# Recognition of a bacterial DUF2470 domain by a helical minibinder

The target was a bacterial protein containing a DUF2470 domain. Its site consisted mainly of β-strands, bordered by short helical and loop segments, and mixed nonpolar side chains with polar and acidic ones. The 70-residue binder met it with two helices.

Target sequence: MGALEQARSMLRRYRLGRLVAAHADRIETRAEGAHFIIDGTSGRLVMAVTRVLLELDEHTLYVPDECLPGQDEALELIVELSHEPHVSEELRDRHLAYHGHMRGGVWVCGEIVSGRFGDELFDGEDLRLVNELAECEARLCRACNGKAAELSTICHQRFGASGTVVGVDPFGLDVRVGSHVRRIEFDGRADSEAAAMAAIEQLLRGERA

Starting binder: RRRRRRRRRRRLRADLRRFHELLWQVQQELRRAIIGGGASAAALRFYRFLFRFVSREYRRARRREERALR

Modelled complex:
Amino acid sequence: MGALEQARSMLRRYRLGRLVAAHADRIETRAEGAHFIIDGTSGRLVMAVTRVLLELDEHTLYVPDECLPGQDEALELIVELSHEPHVSEELRDRHLAYHGHMRGGVWVCGEIVSGRFGDELFDGEDLRLVNELAECEARLCRACNGKAAELSTICHQRFGASGTVVGVDPFGLDVRVGSHVRRIEFDGRADSEAAAMAAIEQLLRGERA
Amino acid sequence: RRRRRRRRRRRLRADLRRFHELLWQVQQELRRAIIGGGASAAALRFYRFLFRFVSREYRRARRREERALR
Repeated sequence: MGALEQARSMLRRYRLGRLVAAHADRIETRAEGAHFIIDGTSGRLVMAVTRVLLELDEHTLYVPDECLPGQDEALELIVELSHEPHVSEELRDRHLAYHGHMRGGVWVCGEIVSGRFGDELFDGEDLRLVNELAECEARLCRACNGKAAELSTICHQRFGASGTVVGVDPFGLDVRVGSHVRRIEFDGRADSEAAAMAAIEQLLRGERA
Repeated sequence: RRRRRRRRRRRLRADLRRFHELLWQVQQELRRAIIGGGASAAALRFYRFLFRFVSREYRRARRREERALR
């Protein structure tokens, strides 16, 4: 469906949201910026949150956060957060690559129960973005970053600054430009290492992928 | 038998849609009650209970609908 693919695209495009929770016993809400990544093997959200917010109930994640230009509606996600004291070194390294240093808090995994975009509702399972390229993602990132001149040209063209590729999925590249994560999308789906390499080479030559 | 299975699947899908919509209605009412500041602590505990109950019923309806598709 078009609406579901729009919602999935928003989750692929944005790695900064607003996490809102409610205090069960008091008339308070807590909100904080949510610098998240998606675990490519499970599709679960991974982020660091304050313990105060984690201990509240009824967590809703809004994607993107209010500060992102050009977005009229947010994707709203009902999420279940659980403390993950043993987040793998790989996931911590990916989070650092996307967002830089964590400013305290505790690691959590987020399970999407349900999503809403406009008037459309989505089951959480339909928003679980497993990355078919997860096992070769590091190789693909290294290949992109190894073509530094070509990558620099495209990043300056698109974003006005150089950047570093920090993620690859079948639909595009995640590029860290300064303190922001930006997105370069492929024209089509590239669901194998070979297809992704071909799409990357096309993009880096200045052709559409 | 085919008609009976098709009718059952439609009913289960309608139930699933109904619980899914209710989940978001309850989430929104809970959010409004907290932000609006007029709800008592007892009302907030009730909305929280209702949210958890509807969330469980939504997941249950999903499992029933999935089994019926087999």

All structures and outcomes described here were model predictions, not experimental results. Each variant carried mutations in the binder and was compared with the template, the best design up to that point.

## 1. L23F

Leu23, on the binder's first helix, packed against target Ile78. Checked in silico, L23F looked like a large downgrade, and no reliable binding arrangement emerged. The space beside Ile78 may have been too tight for a rigid aromatic ring.

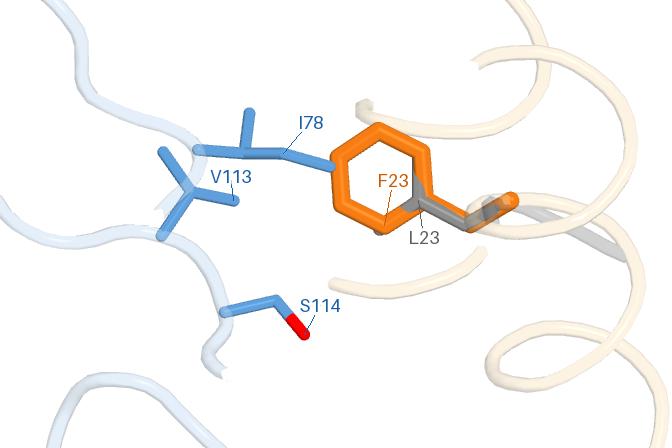
L23F near target Ile78, Val113 and Ser114, with the old side chain gray, the new one orange and target residues blue. Each close-up shows one of several predicted models, with close polar atoms joined by dashes; only those that persist from model to model count as bonds in the text.

## 2. R31Q/R59E

Binder Arg31 hydrogen-bonded to target Thr60 and Tyr62, while Arg59, on the second helix, formed a salt bridge with target Glu80. Together, the mutations left predicted affinity essentially unaltered, and neither was kept. Gln31 preserved both hydrogen bonds and packed on target Val20 and Thr60, whereas Glu59 found no stable partner. An amide apparently sufficed at 31, and the lost bridge was either minor or offset.

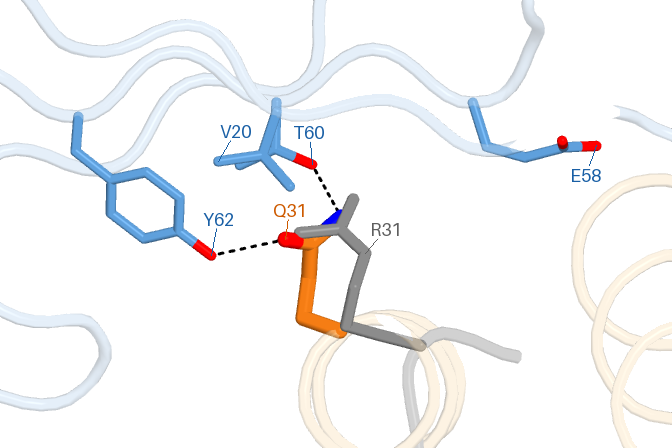
R31Q with target Val20, Glu58, Thr60 and Tyr62.

## 3. W24F/R48Y

Binder Trp24 lay against target Glu76, Ile78, Ser114, Gly115, Arg116 and Leu121, and hydrogen-bonded to Ser114. Binder Arg48 paired with target Asp57 and Glu58. The double mutation greatly weakened modelled binding, leaving the complex without a dependable structure. Phenylalanine lacks the indole's breadth and hydrogen-bond donor, and tyrosine lacks arginine's charge, so either loss could have been responsible.

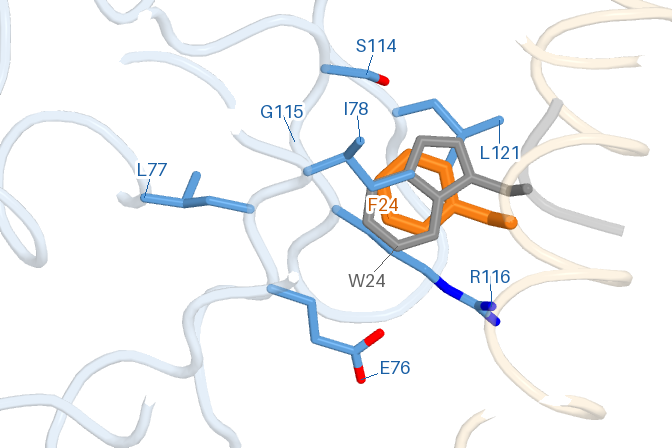
W24F with target Glu76, Ile78, Ser114, Arg116 and Leu121.

## 4. R62Y

Arg62, on the binder's second helix, only grazed target Asp123. The predicted effect of R62Y was weaker binding, and the variant could not be placed with confidence. So light a contact did not explain the result, although arginine may have supplied longer-range attraction to this acidic edge.

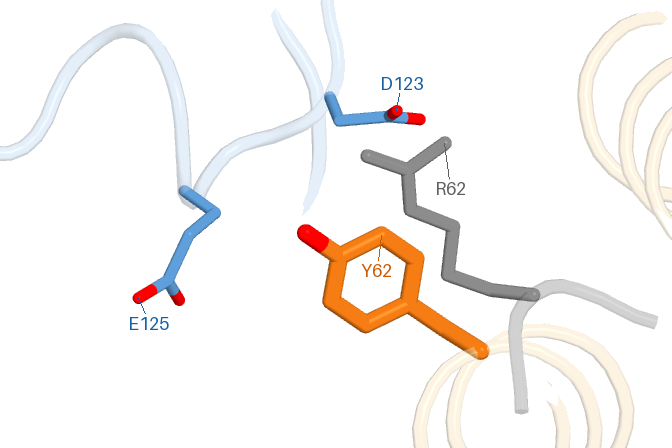
R62Y with target Asp123 and Glu125.

## 5. Q28M

Gln28, on the binder's first helix, made marginal contact with target Arg116. Against the template, Q28M was predicted to leave binding about unchanged, and it was set aside. Met28 packed on Arg116, and binder Arg31 gained a salt bridge with target Glu76, but these additions apparently contributed little.

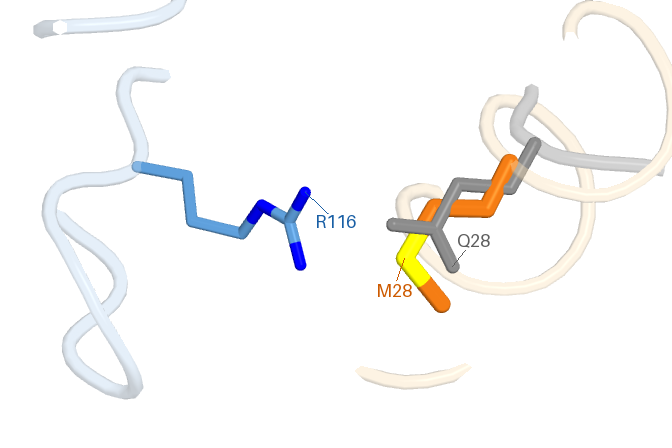
Q28M beside target Arg116.

## 6. L30I/G37E

Binder Leu30 rested on target Glu58, while Gly37, in the loop between the helices, had no steady partner. In silico, the pair looked like a wash and was not retained. Ile30 scarcely reached Glu58, and Glu37 remained unengaged, suggesting that leucine's contact had been worth little.

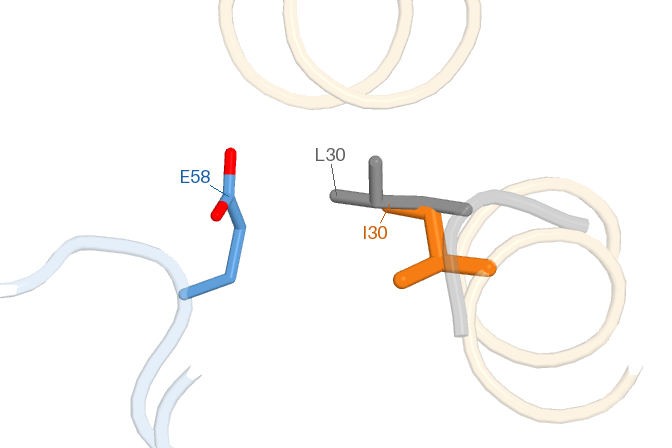
L30I beside target Glu58.

## 7. L30F

The same binder leucine, packed on target Glu58, was replaced alone by phenylalanine. The change increased predicted affinity, and this variant became the template. Phe30 reached target Ala22 and Ala24 as well as Glu58, which also gained a hydrogen bond from binder Gln27 and a salt bridge from binder Arg31. The ring probably covered a surface beside the small alanines that neither leucine nor isoleucine could span.

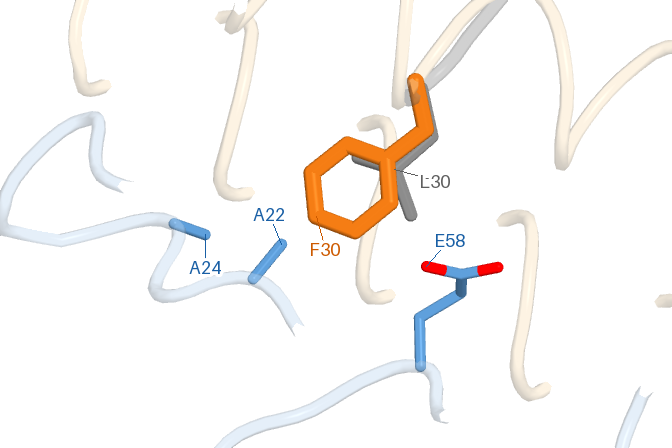
L30F with target Ala22, Ala24 and Glu58.

## 8. L44W

Leu44, early in the binder's second helix, packed on target Ala24 and Ile27. L44W weakened computed binding. Trp44 touched target Ala22, Arg26 and Ile27 and hydrogen-bonded to the backbone of His23 and Arg26. However, binder Gln27 lost target Glu58, and binder Arg31 came near the like-charged target Arg116. The bulky indole may have won its local contacts by displacing the first helix.

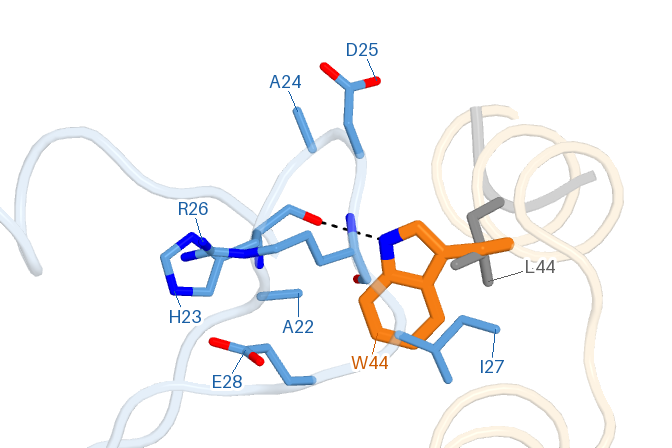
L44W with the target segment from Ala22 to Glu28.

## 9. H20Q

His20, on the binder's first helix, hydrogen-bonded to target Ser114 and packed on Leu121 and Phe122. Binding was expected to be neither stronger nor weaker with H20Q, so the template stood. Gln20 kept the Ser114 and Leu121 contacts and traded packing on Phe122 for a hydrogen bond to its backbone, apparently an even exchange.

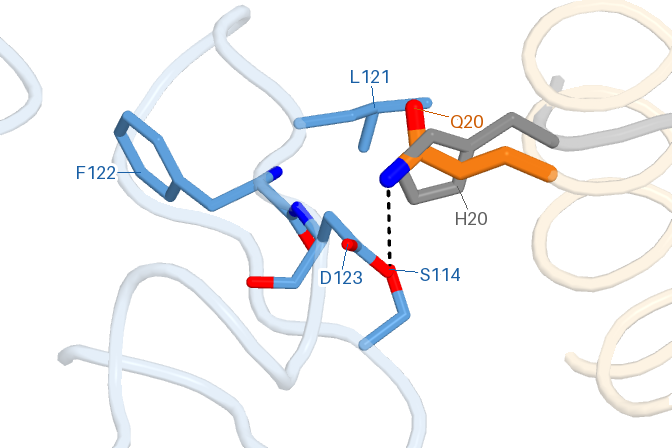
H20Q with target Ser114, Leu121, Phe122 and Asp123.

## 10. R31M/I34T

Binder Arg31 now touched target Val20, paired with Glu58 and hydrogen-bonded to Thr60 and Tyr62. Binder Ile34 packed on target Ala22, Glu28 and Thr29. The variant was predicted to bind about as well as the template and was not adopted. Met31 kept only Val20, Thr34 kept only Ala22, and binder Gln27 lost target Glu58. The contacts did not explain this tolerance, but Arg31's polar network seemed dispensable.

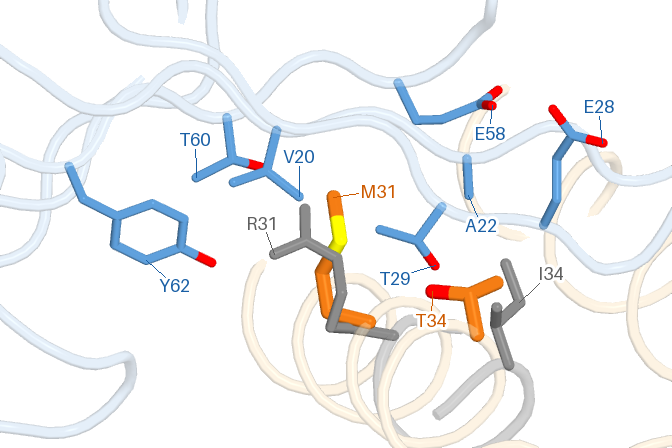
R31M/I34T with target Val20, Ala22, Glu28, Thr29, Glu58, Thr60 and Tyr62.

## 11. L44T/E66R

Binder Leu44 lay on target Ala24 and Ile27, while Glu66, near the binder's C-terminus, had no lasting contact. Checked in silico, the pair looked like an upgrade, and both mutations were carried forward. Thr44 packed on Ala24 and hydrogen-bonded to its backbone, and Arg66 formed a salt bridge with target Glu125. A compact polar residue at one end and a charge reversal facing acids at the other were both plausible gains, but their shares could not be separated.

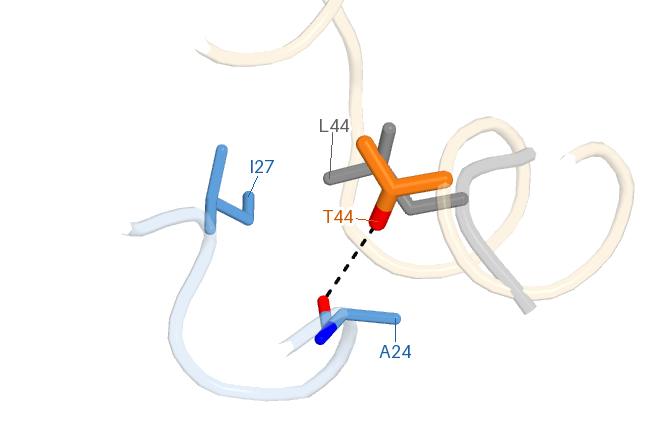
L44T with target Ala24 and Ile27.

## 12. F30D/R59F

Binder Phe30 covered target Ala22, Ala24 and Glu58, and binder Arg59 paired with target Glu80. These mutations sharply decreased predicted affinity, and no trustworthy complex was obtained. Aspartate would have removed the ring and placed negative charge beside Glu58. Since variant 2 had tolerated losing Arg59, position 30 was the likelier cause, although Phe59 could also have interfered.

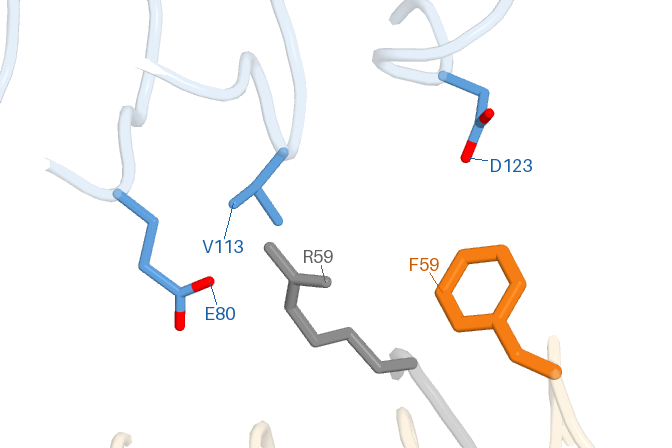
R59F, superimposed on the template's pose, with target Glu80, Val113 and Asp123.

## 13. H20N

Binder His20 still bonded to target Ser114 and lay against Leu121 and Phe122. H20N strengthened modelled binding and joined the template. Asn20 retained Ser114 and Leu121 but gave up Phe122. Elsewhere, binder Glu21 reached target Leu121, Thr44 reached target Ile27, and Arg62 hydrogen-bonded to the backbone of target Val113. Because the longer glutamine had brought no gain, the shorter amide may have let the binder settle closer.

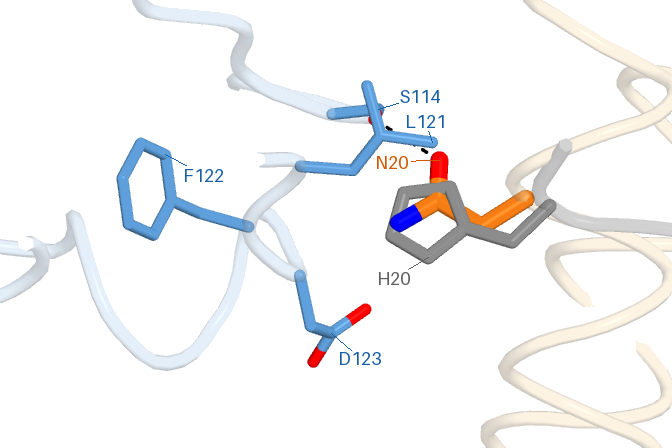
H20N with target Ser114, Leu121, Phe122 and Asp123.

## 14. W24Y/Q28D

Binder Trp24 occupied its broad patch around target Ile78, Ser114 and Leu121, while Gln28 brushed target Arg116. The computed effect of the two mutations was much weaker binding. Tyr24 nevertheless kept most of the packing and added backbone hydrogen bonds, and Asp28 paired with Arg116, though binder Gln27 lost target Glu58. The local contacts did not account for so large a decline. Tyrosine may have filled the patch less well, or aspartate may have destabilized the helix.

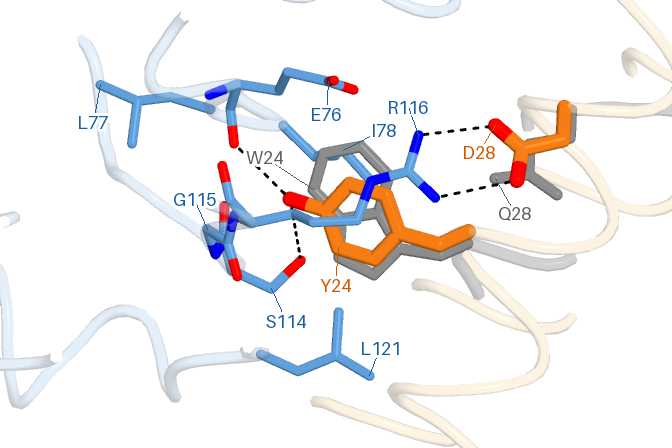
W24Y/Q28D with target Glu76, Ile78, Ser114, Arg116 and Leu121.

## 15. T44W/R52H

Binder Thr44 bonded to the backbone of target Ala24 and touched Ile27, and binder Arg52 paired with target Asp57. Against the template, the variant was predicted to be a far poorer binder. Trp44 packed on target Ala22, Ala24 and Ile27 without the hydrogen bond, and His52 merely touched Asp57. Binder Ile34 lost target Ile27 and Glu28, and binder Arg45 lost its bridge to target Asp25. Crowding by tryptophan would agree with variant 8, but the lost charge at 52 may also have mattered.

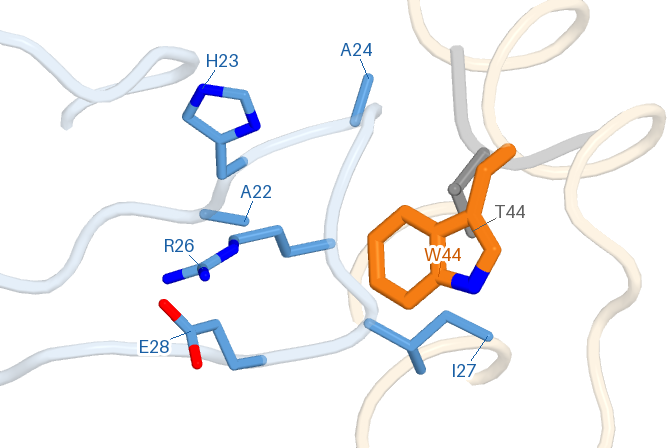
T44W with target Ala22, His23, Ala24, Arg26, Ile27 and Glu28.

## 16. I34L/S55L

Ile34, at the end of the binder's first helix, packed on target Ile27 and Glu28, while Ser55, on the second, hardly reached target Val113. In silico, the pair looked like an upgrade, and both were kept. Leu34 added target Ala22 and Thr29, and Leu55 packed on target Glu80 and Val113. Broader nonpolar contact probably outweighed the loss of binder Arg48's bridge to target Asp57, though neither leucine was tested alone.

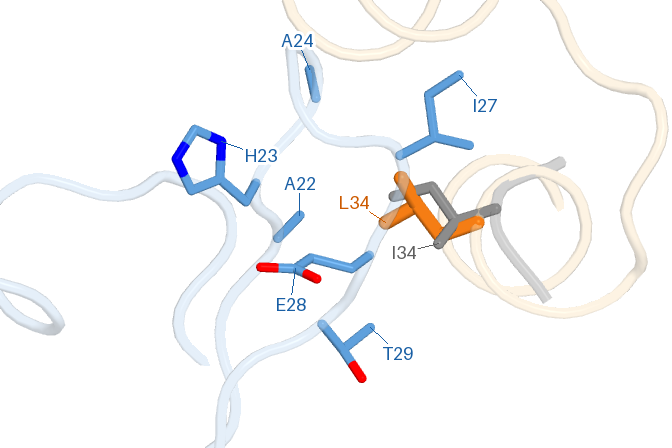
I34L with target Ala22, His23, Ala24, Ile27, Glu28 and Thr29.

## What the target favored

Variant 16 was the best design overall, combining H20N/L30F/I34L/L44T/S55L/E66R. It had a confidently modelled interface and was predicted to bind far better than the starting design.

Final binder: RRRRRRRRRRRLRADLRRFNELLWQVQQEFRRALIGGGASAAATRFYRFLFRFVLREYRRARRRERRALR

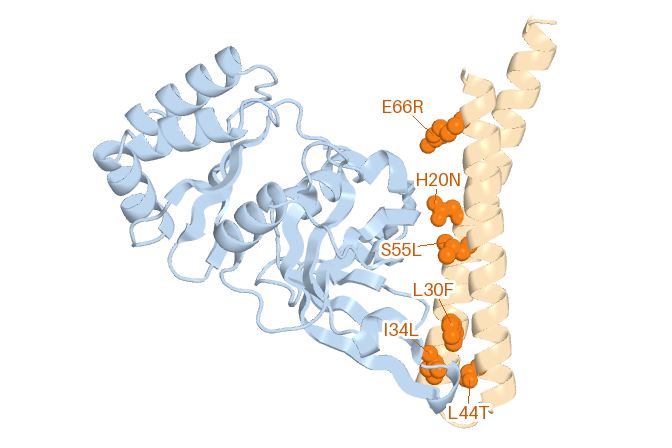
The final complex, with the target pale blue, the binder pale orange and side chains that differ from the start as orange spheres.

On the binder's first helix, the predictions favored leucine at 23 against target Ile78, tryptophan at 24 across target Ser114 to Arg116, and phenylalanine at 30 over target Ala22 and Ala24. Position 20 did best with a short amide bonded to target Ser114. Binder Gln27, never varied, bonded to target Glu58 and Thr60, while position 31 accepted glutamine or methionine.

On the second helix, they favored a compact residue such as threonine at 44 and arginines facing the target's acids, notably binder Arg62 and Arg66 near target Asp123 and Glu125. Leucines at binder positions 34 and 55 extended the packing. The evidence for 34, 44, 55 and 66 came partly or wholly from paired mutations.

The predictions argued against phenylalanine at binder position 23, tryptophan at 44 and tyrosine at 62. Less certainly, because these came in pairs, they disfavored smaller rings at 24, an acid at 30 and the loss of arginine at 48 or 52.